# Fitting a minibinder to a bacterial acyltransferase

The binder covers the N-terminal helix of a bacterial acyltransferase, a surface of hydrophobic, aromatic and arginine side chains, and reaches a neighboring strand. It is a 73-residue minibinder that presents a sheet of five strands. All structures and effects on binding here are computed, and none is measured.

Target: MIQRIFQRLTNYYFSRRLSAFGNNTNIHHTVSIRNFNNVEIGDKVIINRQVVIWVSKLTIGNNVQINPNTCIYGRVEIGNNVMIAPNCMIASGNHGIDFGKVMIEQNCTTKGPIIIKDDVWIGANSVILDGVNIGKGAVIGAGSVVSHDVPEYSIVFGNPARFYKTRKDL

Starting binder: DDDDYRVERFEEDGVVIYIVYFPDPDFGNFDAFIFVVLIRNEDGSYMLVVFIFVDDGDDLQVYVFFTTIDRDD

This is the structural model for those sequences.
């Protein structure tokens, strides 16, 4: 009973802070969000404990699950029916690395947003790097470092992530 | 203003619960939300629970205060 009341109050809080907050969506109270007005979340989204959302822009579609301790930085677009396992790093953006200037003082750069299309499953402890597009129906194996776009329905894993097979053969 | 508050009522396991929402209260340098929950016990007493949600820039901090209001004395 008290847990359901607390979750209801927590959802009310986030619904007033976020730019969009859908129906049947639950955000754990330990979730850390910056730039609330730039975060839009659709219906049936579950954001689990200790997720960090420090974005310039985030859109999340419907029926999405983001599991504990996952971090989302920069500009990210997440489609529908997406599952992100625990301890992932969705890292849109880079620091400059030009020679002759200390890197912490260099401006941030980006190749563009990270885009996660519909029906994607990202395995635990994975890193998605700046500007990567993950195609519809793709699977990212646990512990992967994804530095290049992932084609639709591809299963990839490793560091760097490499093609394993297509779901179309399953 | 008082017009910005919302009230919800529901009942579980013989306990009547009122939730009063007070959006956007000002606590100096922090954004805060105050929720006042009044729980009516079976014996006619009330438990008042106040939740204060404070955004400190990175994390949501939640403070909880409660007391019992005895109507049957």
């Amino acid at each position: 009973m008290i847990q359901r009341i607390f979750q209801r109050l927590t959802n009310y809080y986030f619904s007033r802070r976020l730019s969009a907050f859908g129906n049947n969506t639950n955000i754990h109270h330990t979730v850390s969000i910056r730039n609330f007005n730039n975060v839009e979340i659709g219906d049936k989204v579950i954001i689990n404990r200790q997720v960090v959302i420090w974005v310039s822009k985030l859109t999340i579609g419907n029926n999405v699950q983001i599991n504990p301790n996952t971090c989302i930085y920069g500009r990210v677009e997440i489609g529908n029916n997406v599952m992100i396992a625990p301890n992932c790093m969705i890292a849109s953006g880079n620091h400059g690395i030009d020679f002759g200037k200390v890197m912490i003082e260099q401006n941030c750069t980006t190749k563009g947003p990270i885009i996660i299309k519909d029906d994607v499953w990202i395995g635990a402890n994975s890193v998605i790097l700046d500007g990567v597009n993950i195609g519809k129906g793709a699977v990212i194996g646990a512990g992967s470092v994804v530095s290049h776009d992932v084609p639709e329905y591809s299963i990839v894993f490793g560091n760097p992530a490499r093609f394993y097979k297509t779901r179309k053969d399953l | 203003d008082d017009d910005d508050y919302r009230v919800e009522r529901f009942e579980e396991d013989g306990v009547v619960i009122y939730i009063v929402y007070f959006p956007d209260p000002d606590f100096g340098n922090f954004d805060a939300f105050i929720f006042v929950v009044l729980i009516r016990n079976e014996d006619g007493s009330y438990m008042l629970v106040v939740f204060i949600f404070v955004d400190d820039g990175d994390d949501l901090q939640v403070y909880v205060f409660f007391t019992t209001i005895d109507r049957d004395d």

Every change is to the binder. Each mutant is built on and compared with the parent, the best design so far.

## Along the helix

Binder R6, in strand 1, and P23, in a loop, have no steady target contact. Does R6->E + P23->F improve predicted binding?

Yes, and this mutant becomes the parent. F23 packs on target R16, while E6 grazes target Y12. The ring may help by covering the arginine's long side chain, though the two changes cannot be separated.

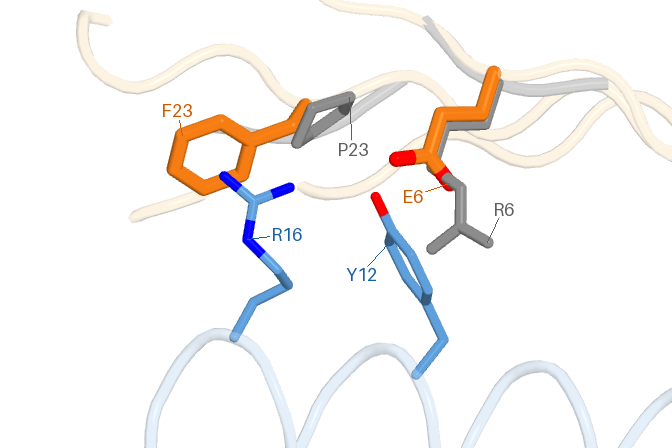
P23->F and R6->E beside target Y12 and R16, with old side chains gray, new ones orange and target residues blue. Each close-up shows one of several predicted models, with close polar atoms joined by dashes; the text follows the consensus of the predictions, so the two can differ.

Binder E8, in strand 1, forms a salt bridge with target R8, and loop residue D31 brushes target R17. How does predicted affinity respond to E8->D + D31->S?

It falls. D8 only skims target Y12, S31 has no steady contact, and binder E12 loses its bridge to target R4. Aspartate keeps the charge but may be too short to reach R8.

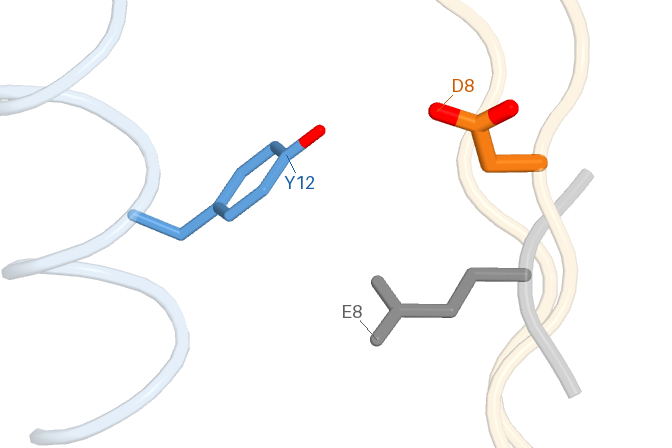
E8->D near target Y12, with the old binder laid onto the new pose.

Binder E12 touches target M1 and pairs with R4, while F33, in strand 3, lies against target Y12, Y13, R16 and R17. Is E12->T + F33->M predicted to be at least as good as the parent?

No, it falls short. T12 barely reaches target R8, the bridges from binder positions 8 and 12 disappear, and M33 keeps the ring's partners except R17. Losing either the charge or the broad aromatic face could be responsible.

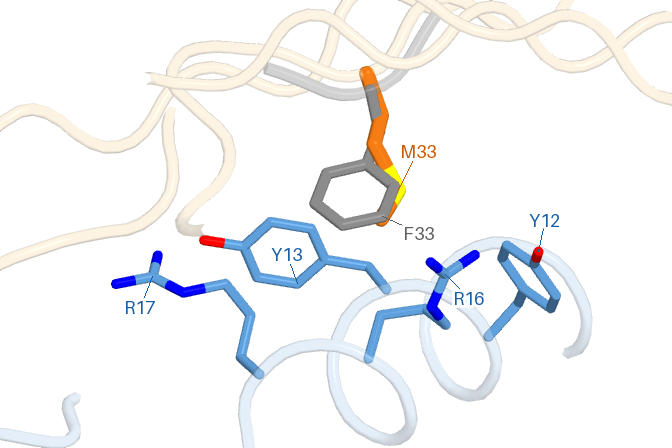
F33->M among target Y12, Y13, R16 and R17.

## Around target Y13

Binder F23 rests on target R16. F53, in strand 4, contacts target F6, L9, T10 and Y13, and L60, in strand 5, also meets Y13. Should F23->W + F53->W + L60->N count as a predicted gain of binding?

No, it is a large loss, and the binder can no longer be placed reliably. Larger rings may crowd the helix, and polar asparagine is probably a poor substitute for leucine against a tyrosine ring.

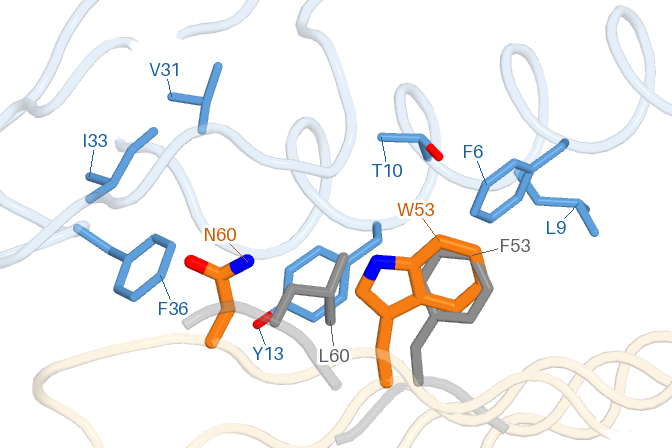
F53->W and L60->N with target F6, L9, T10, Y13 and nearby residues.

Binder F33, F53 and L60 all pack around target Y13. Does F33->N + F53->L + L60->R reduce predicted binding?

Yes, sharply, leaving no trustworthy pose. Removing two rings while introducing polar and charged groups plausibly dismantles the hydrophobic cluster.

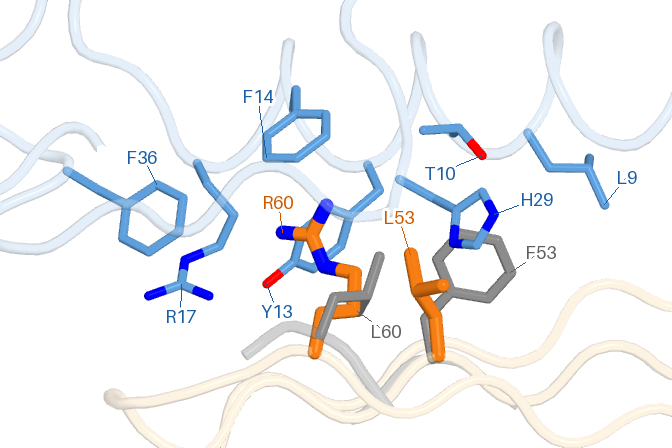
L60->R and F53->L near target L9, T10, Y13 and R17, with the mutant laid onto the parent's pose.

Binder F10, in strand 1, packs on target R8, and D55, in strand 4, pairs with target R17. F66, in strand 5, has no steady contact. Could F10->Y + D55->P + F66->R cost the binder some of its modelled grip?

No, the predicted grip tightens, making this the new parent. Y10 stays on R8, P55 trades the salt bridge for packing on target Y13, and R66 grazes target I2. Binder D58 also gains a backbone hydrogen bond with target I33. Proline's nonpolar ring may suit Y13, but no single change can claim the credit.

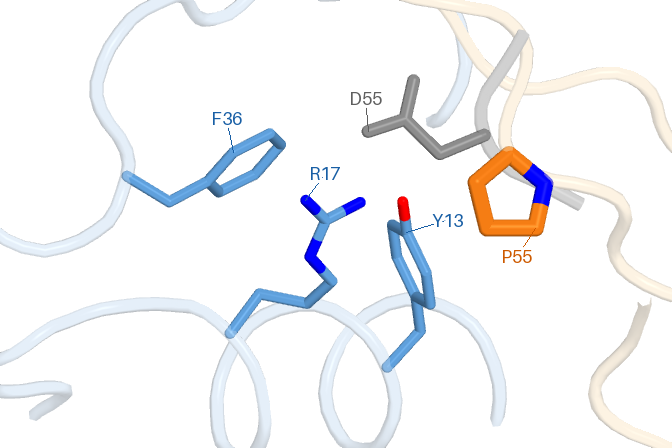
D55->P beside target Y13, R17 and F36.

## The helix's first turns

Binder E6 lightly touches target Y12, and E12 bridges to target R4. Does E6->Q + E12->L improve predicted binding?

No, it makes it worse. Q6 has no steady contact, and L12 settles on target R8, which loses binder E8 and Y10 as partners. Removing two acids likely weakens the match to this arginine-rich helix.

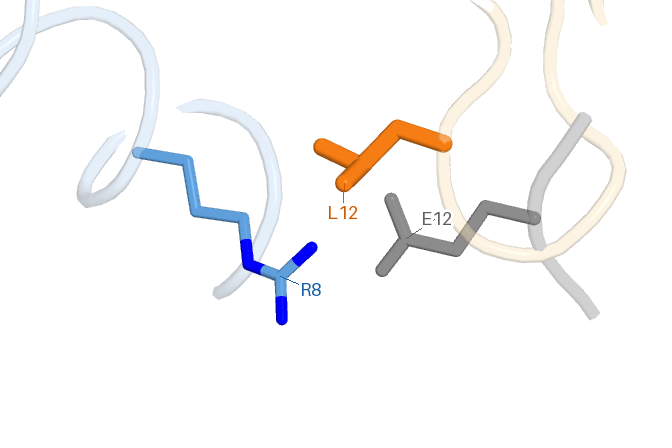
E12->L beside target R8, with the old binder laid onto the new pose.

Binder I19, in strand 2, packs on target L9, and I39, in strand 3, on target I5. What happens to predicted affinity with I19->W + I39->V?

It drops steeply. W19 touches target L9 and Y12, and V39 meets M1 instead of I5, but binder E8, E12 and D13 lose their bridges to target R8 and R4. The bulky indole may push the sheet out of position.

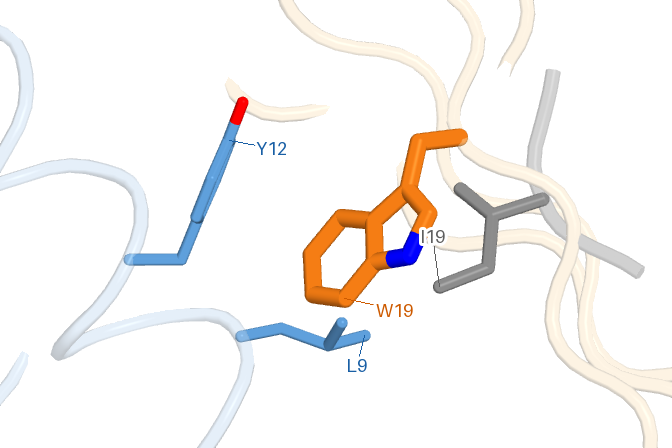
I19->W against target L9 and Y12, with the old binder laid onto the new pose.

Binder E12 pairs with target R4, loop residue F27 skims target R16, and P55 rests on target Y13. Is E12->W + F27->W + P55->I expected to hold the parent's level of binding?

No, it falls far below. W12 spreads over target R4, I5 and R8, I55 stays on Y13, and W27 has no steady contact. The bridges to R4 and R8 vanish, suggesting that added packing does not make up for lost charge pairing here.

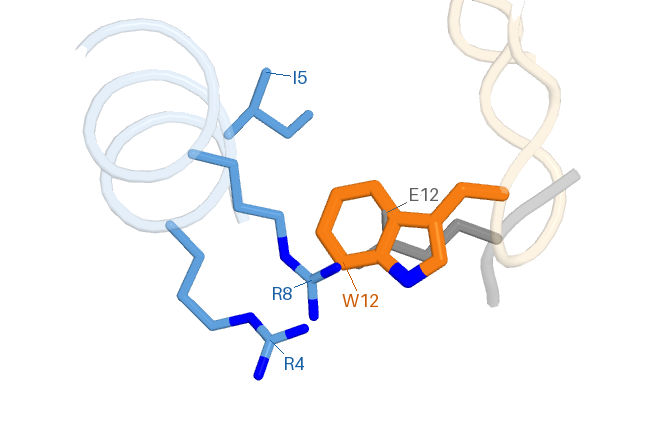
E12->W among target R4, I5 and R8, with the old binder laid onto the new pose.

## The middle of the sheet

Binder F27 sits at the fringe of target R16, while F35, in strand 3, packs on target L9 and Y12. Is F27->D + F35->I a predicted gain-of-binding mutant?

No, it loses heavily, and its position on the target becomes uncertain. Branched isoleucine may leave a gap where the flat ring lay, although the new loop charge could also matter.

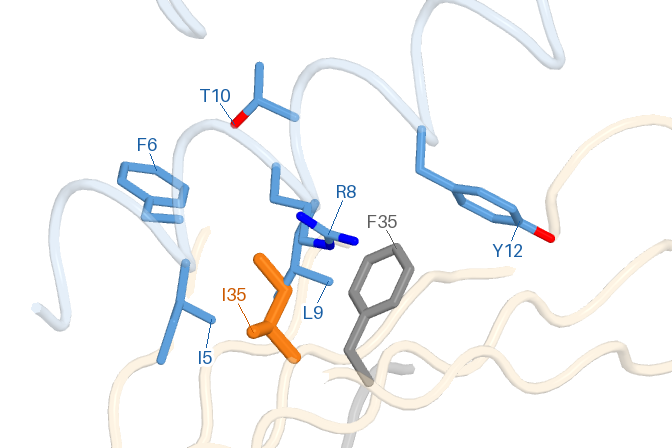
F35->I near target I5, F6, L9 and Y12, with the mutant laid onto the parent's pose.

Binder F53 spans target F6, L9, T10 and Y13, whereas F27 just reaches R16. Does F27->D + F53->I reduce predicted binding?

Yes, greatly, and no dependable pose emerges. Tryptophan, leucine and isoleucine at binder position 53 all accompany large losses, hinting at a close fit for phenylalanine. However, F27->D is shared with the previous mutant and could explain both results.

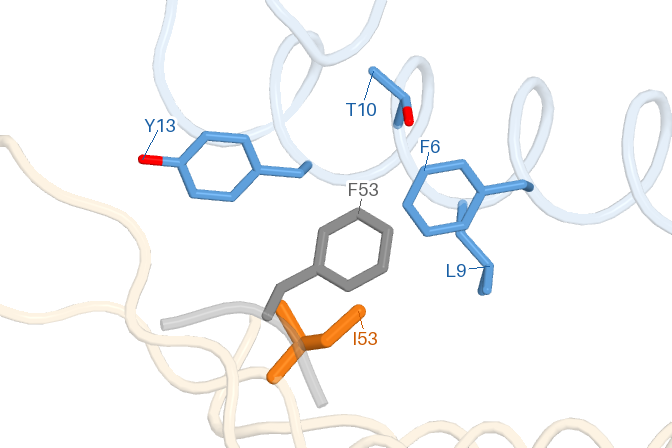
F53->I facing target F6, L9, T10 and Y13.

Binder L60 leans on target Y13, and F27 brushes R16. Could F27->Y + L60->V loosen the predicted grip?

Yes, it loosens. V60 still meets Y13, but Y27 has no steady contact, and binder Y10, D13 and V15 lose target R8, R4 and M1, respectively. Shorter valine may alter the seating, though the local contacts do not explain these distant losses.

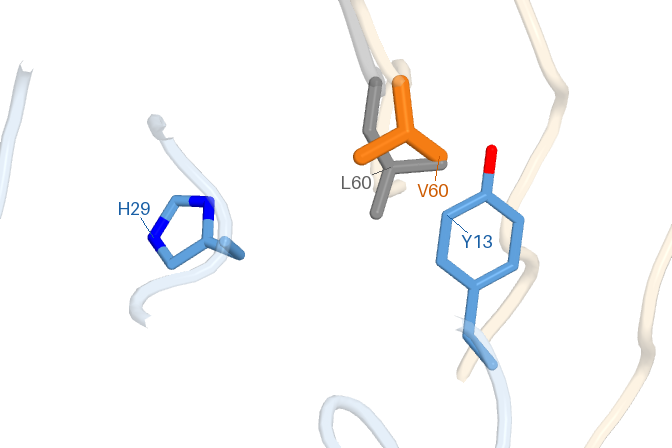
L60->V near target Y13 and H29.

## The neighboring strand and the rim

Binder loop residue D58 hydrogen-bonds with target S32 and I33 and forms a salt bridge with R34, while F35 covers target L9 and Y12. Does F35->M + D58->L improve predicted binding?

No, it is much worse, with no convincing placement. Leucine cannot pair with arginine, and flexible methionine lacks the ring's flat face, so two anchors may weaken together.

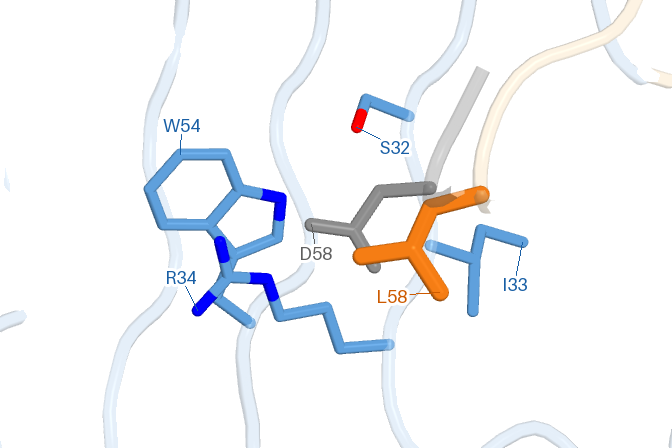
D58->L beside target S32, I33, R34 and W54.

Binder E12 bridges to target R4, F51 in strand 4 packs on target F6 and L9, and L60 touches target Y13. Which way does predicted affinity move with E12->Q + F51->A + L60->M?

It falls a long way, and the pose is unresolved. Alanine probably leaves a hollow over F6 and L9, while glutamine gives up the charge. Methionine's contribution is unknown.

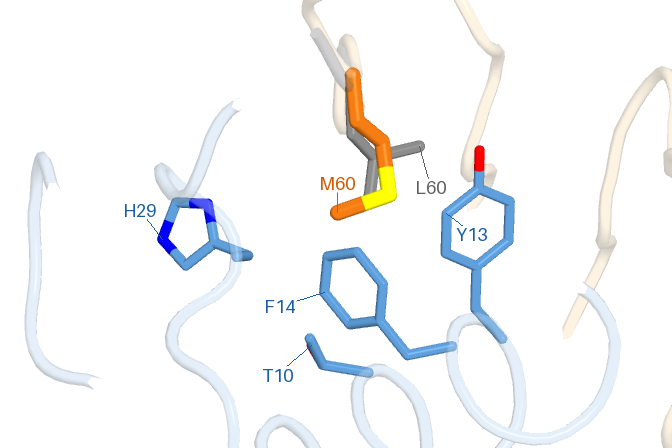
L60->M near target T10, Y13, F14 and H29.

Binder V15, in strand 2, contacts target M1, and D59, in strand 5, hydrogen-bonds to target S32. Is V15->A + D59->R predicted to match the parent at least?

Yes, it surpasses the parent and replaces it. A15 keeps M1, which binder I39 now also touches. R59 only grazes S32, but binder D58 gains hydrogen bonds to target S32 and W54. Removing an adjacent negative charge may help D58 settle, and alanine may make room around M1.

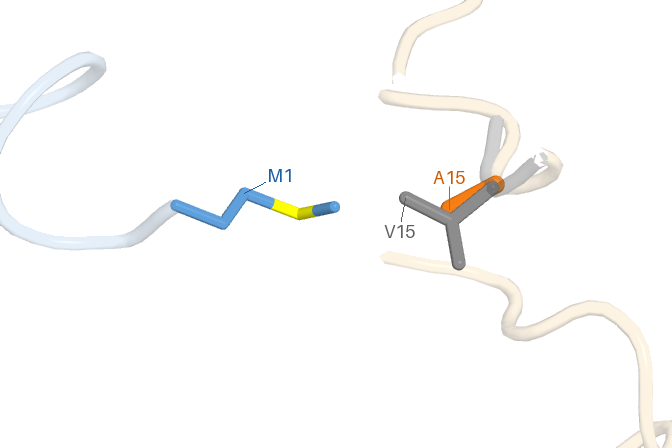
V15->A beside target M1.

## What this surface wants

The best design carries R6->E + F10->Y + V15->A + P23->F + D55->P + D59->R + F66->R and is predicted to bind far better than the start, with a confidently modelled interface.

Final binder: DDDDYEVERYEEDGAVIYIVYFFDPDFGNFDAFIFVVLIRNEDGSYMLVVFIFVPDGDRLQVYVFRTTIDRDD

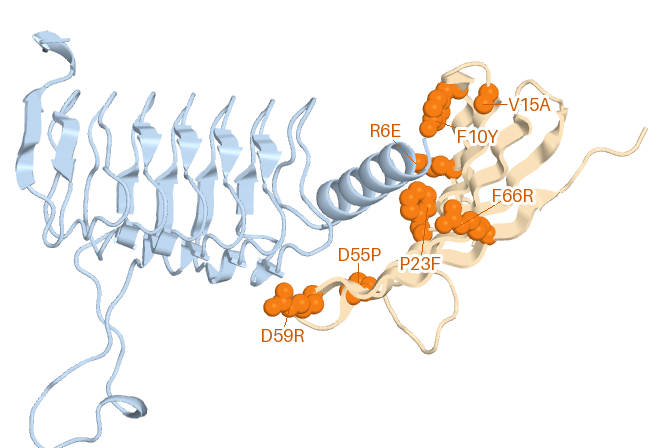
The final complex, with the target pale blue, the binder pale orange and side chains that differ from the start as orange spheres.

Because changes always come in groups, single-position preferences remain inferences. The predictions favor a hydrophobic center: binder F33, F35, F51 and F53 over target F6, L9, Y12 and Y13, with P55 and L60 against Y13 and F23 on R16. Aliphatic side chains at binder positions 17, 19, 37 and 39 cover target M1, I5 and L9.

At the edges they favor acids: binder E8 for target R8, E12 and D13 for target R4, and D58 for target R34 and its neighbors. The bridge to target R17 appears dispensable. They disfavor neutralizing or shortening those edge acids, replacing the central phenylalanines, putting polar residues against Y13, and adding tryptophan bulk, even where it makes new contacts.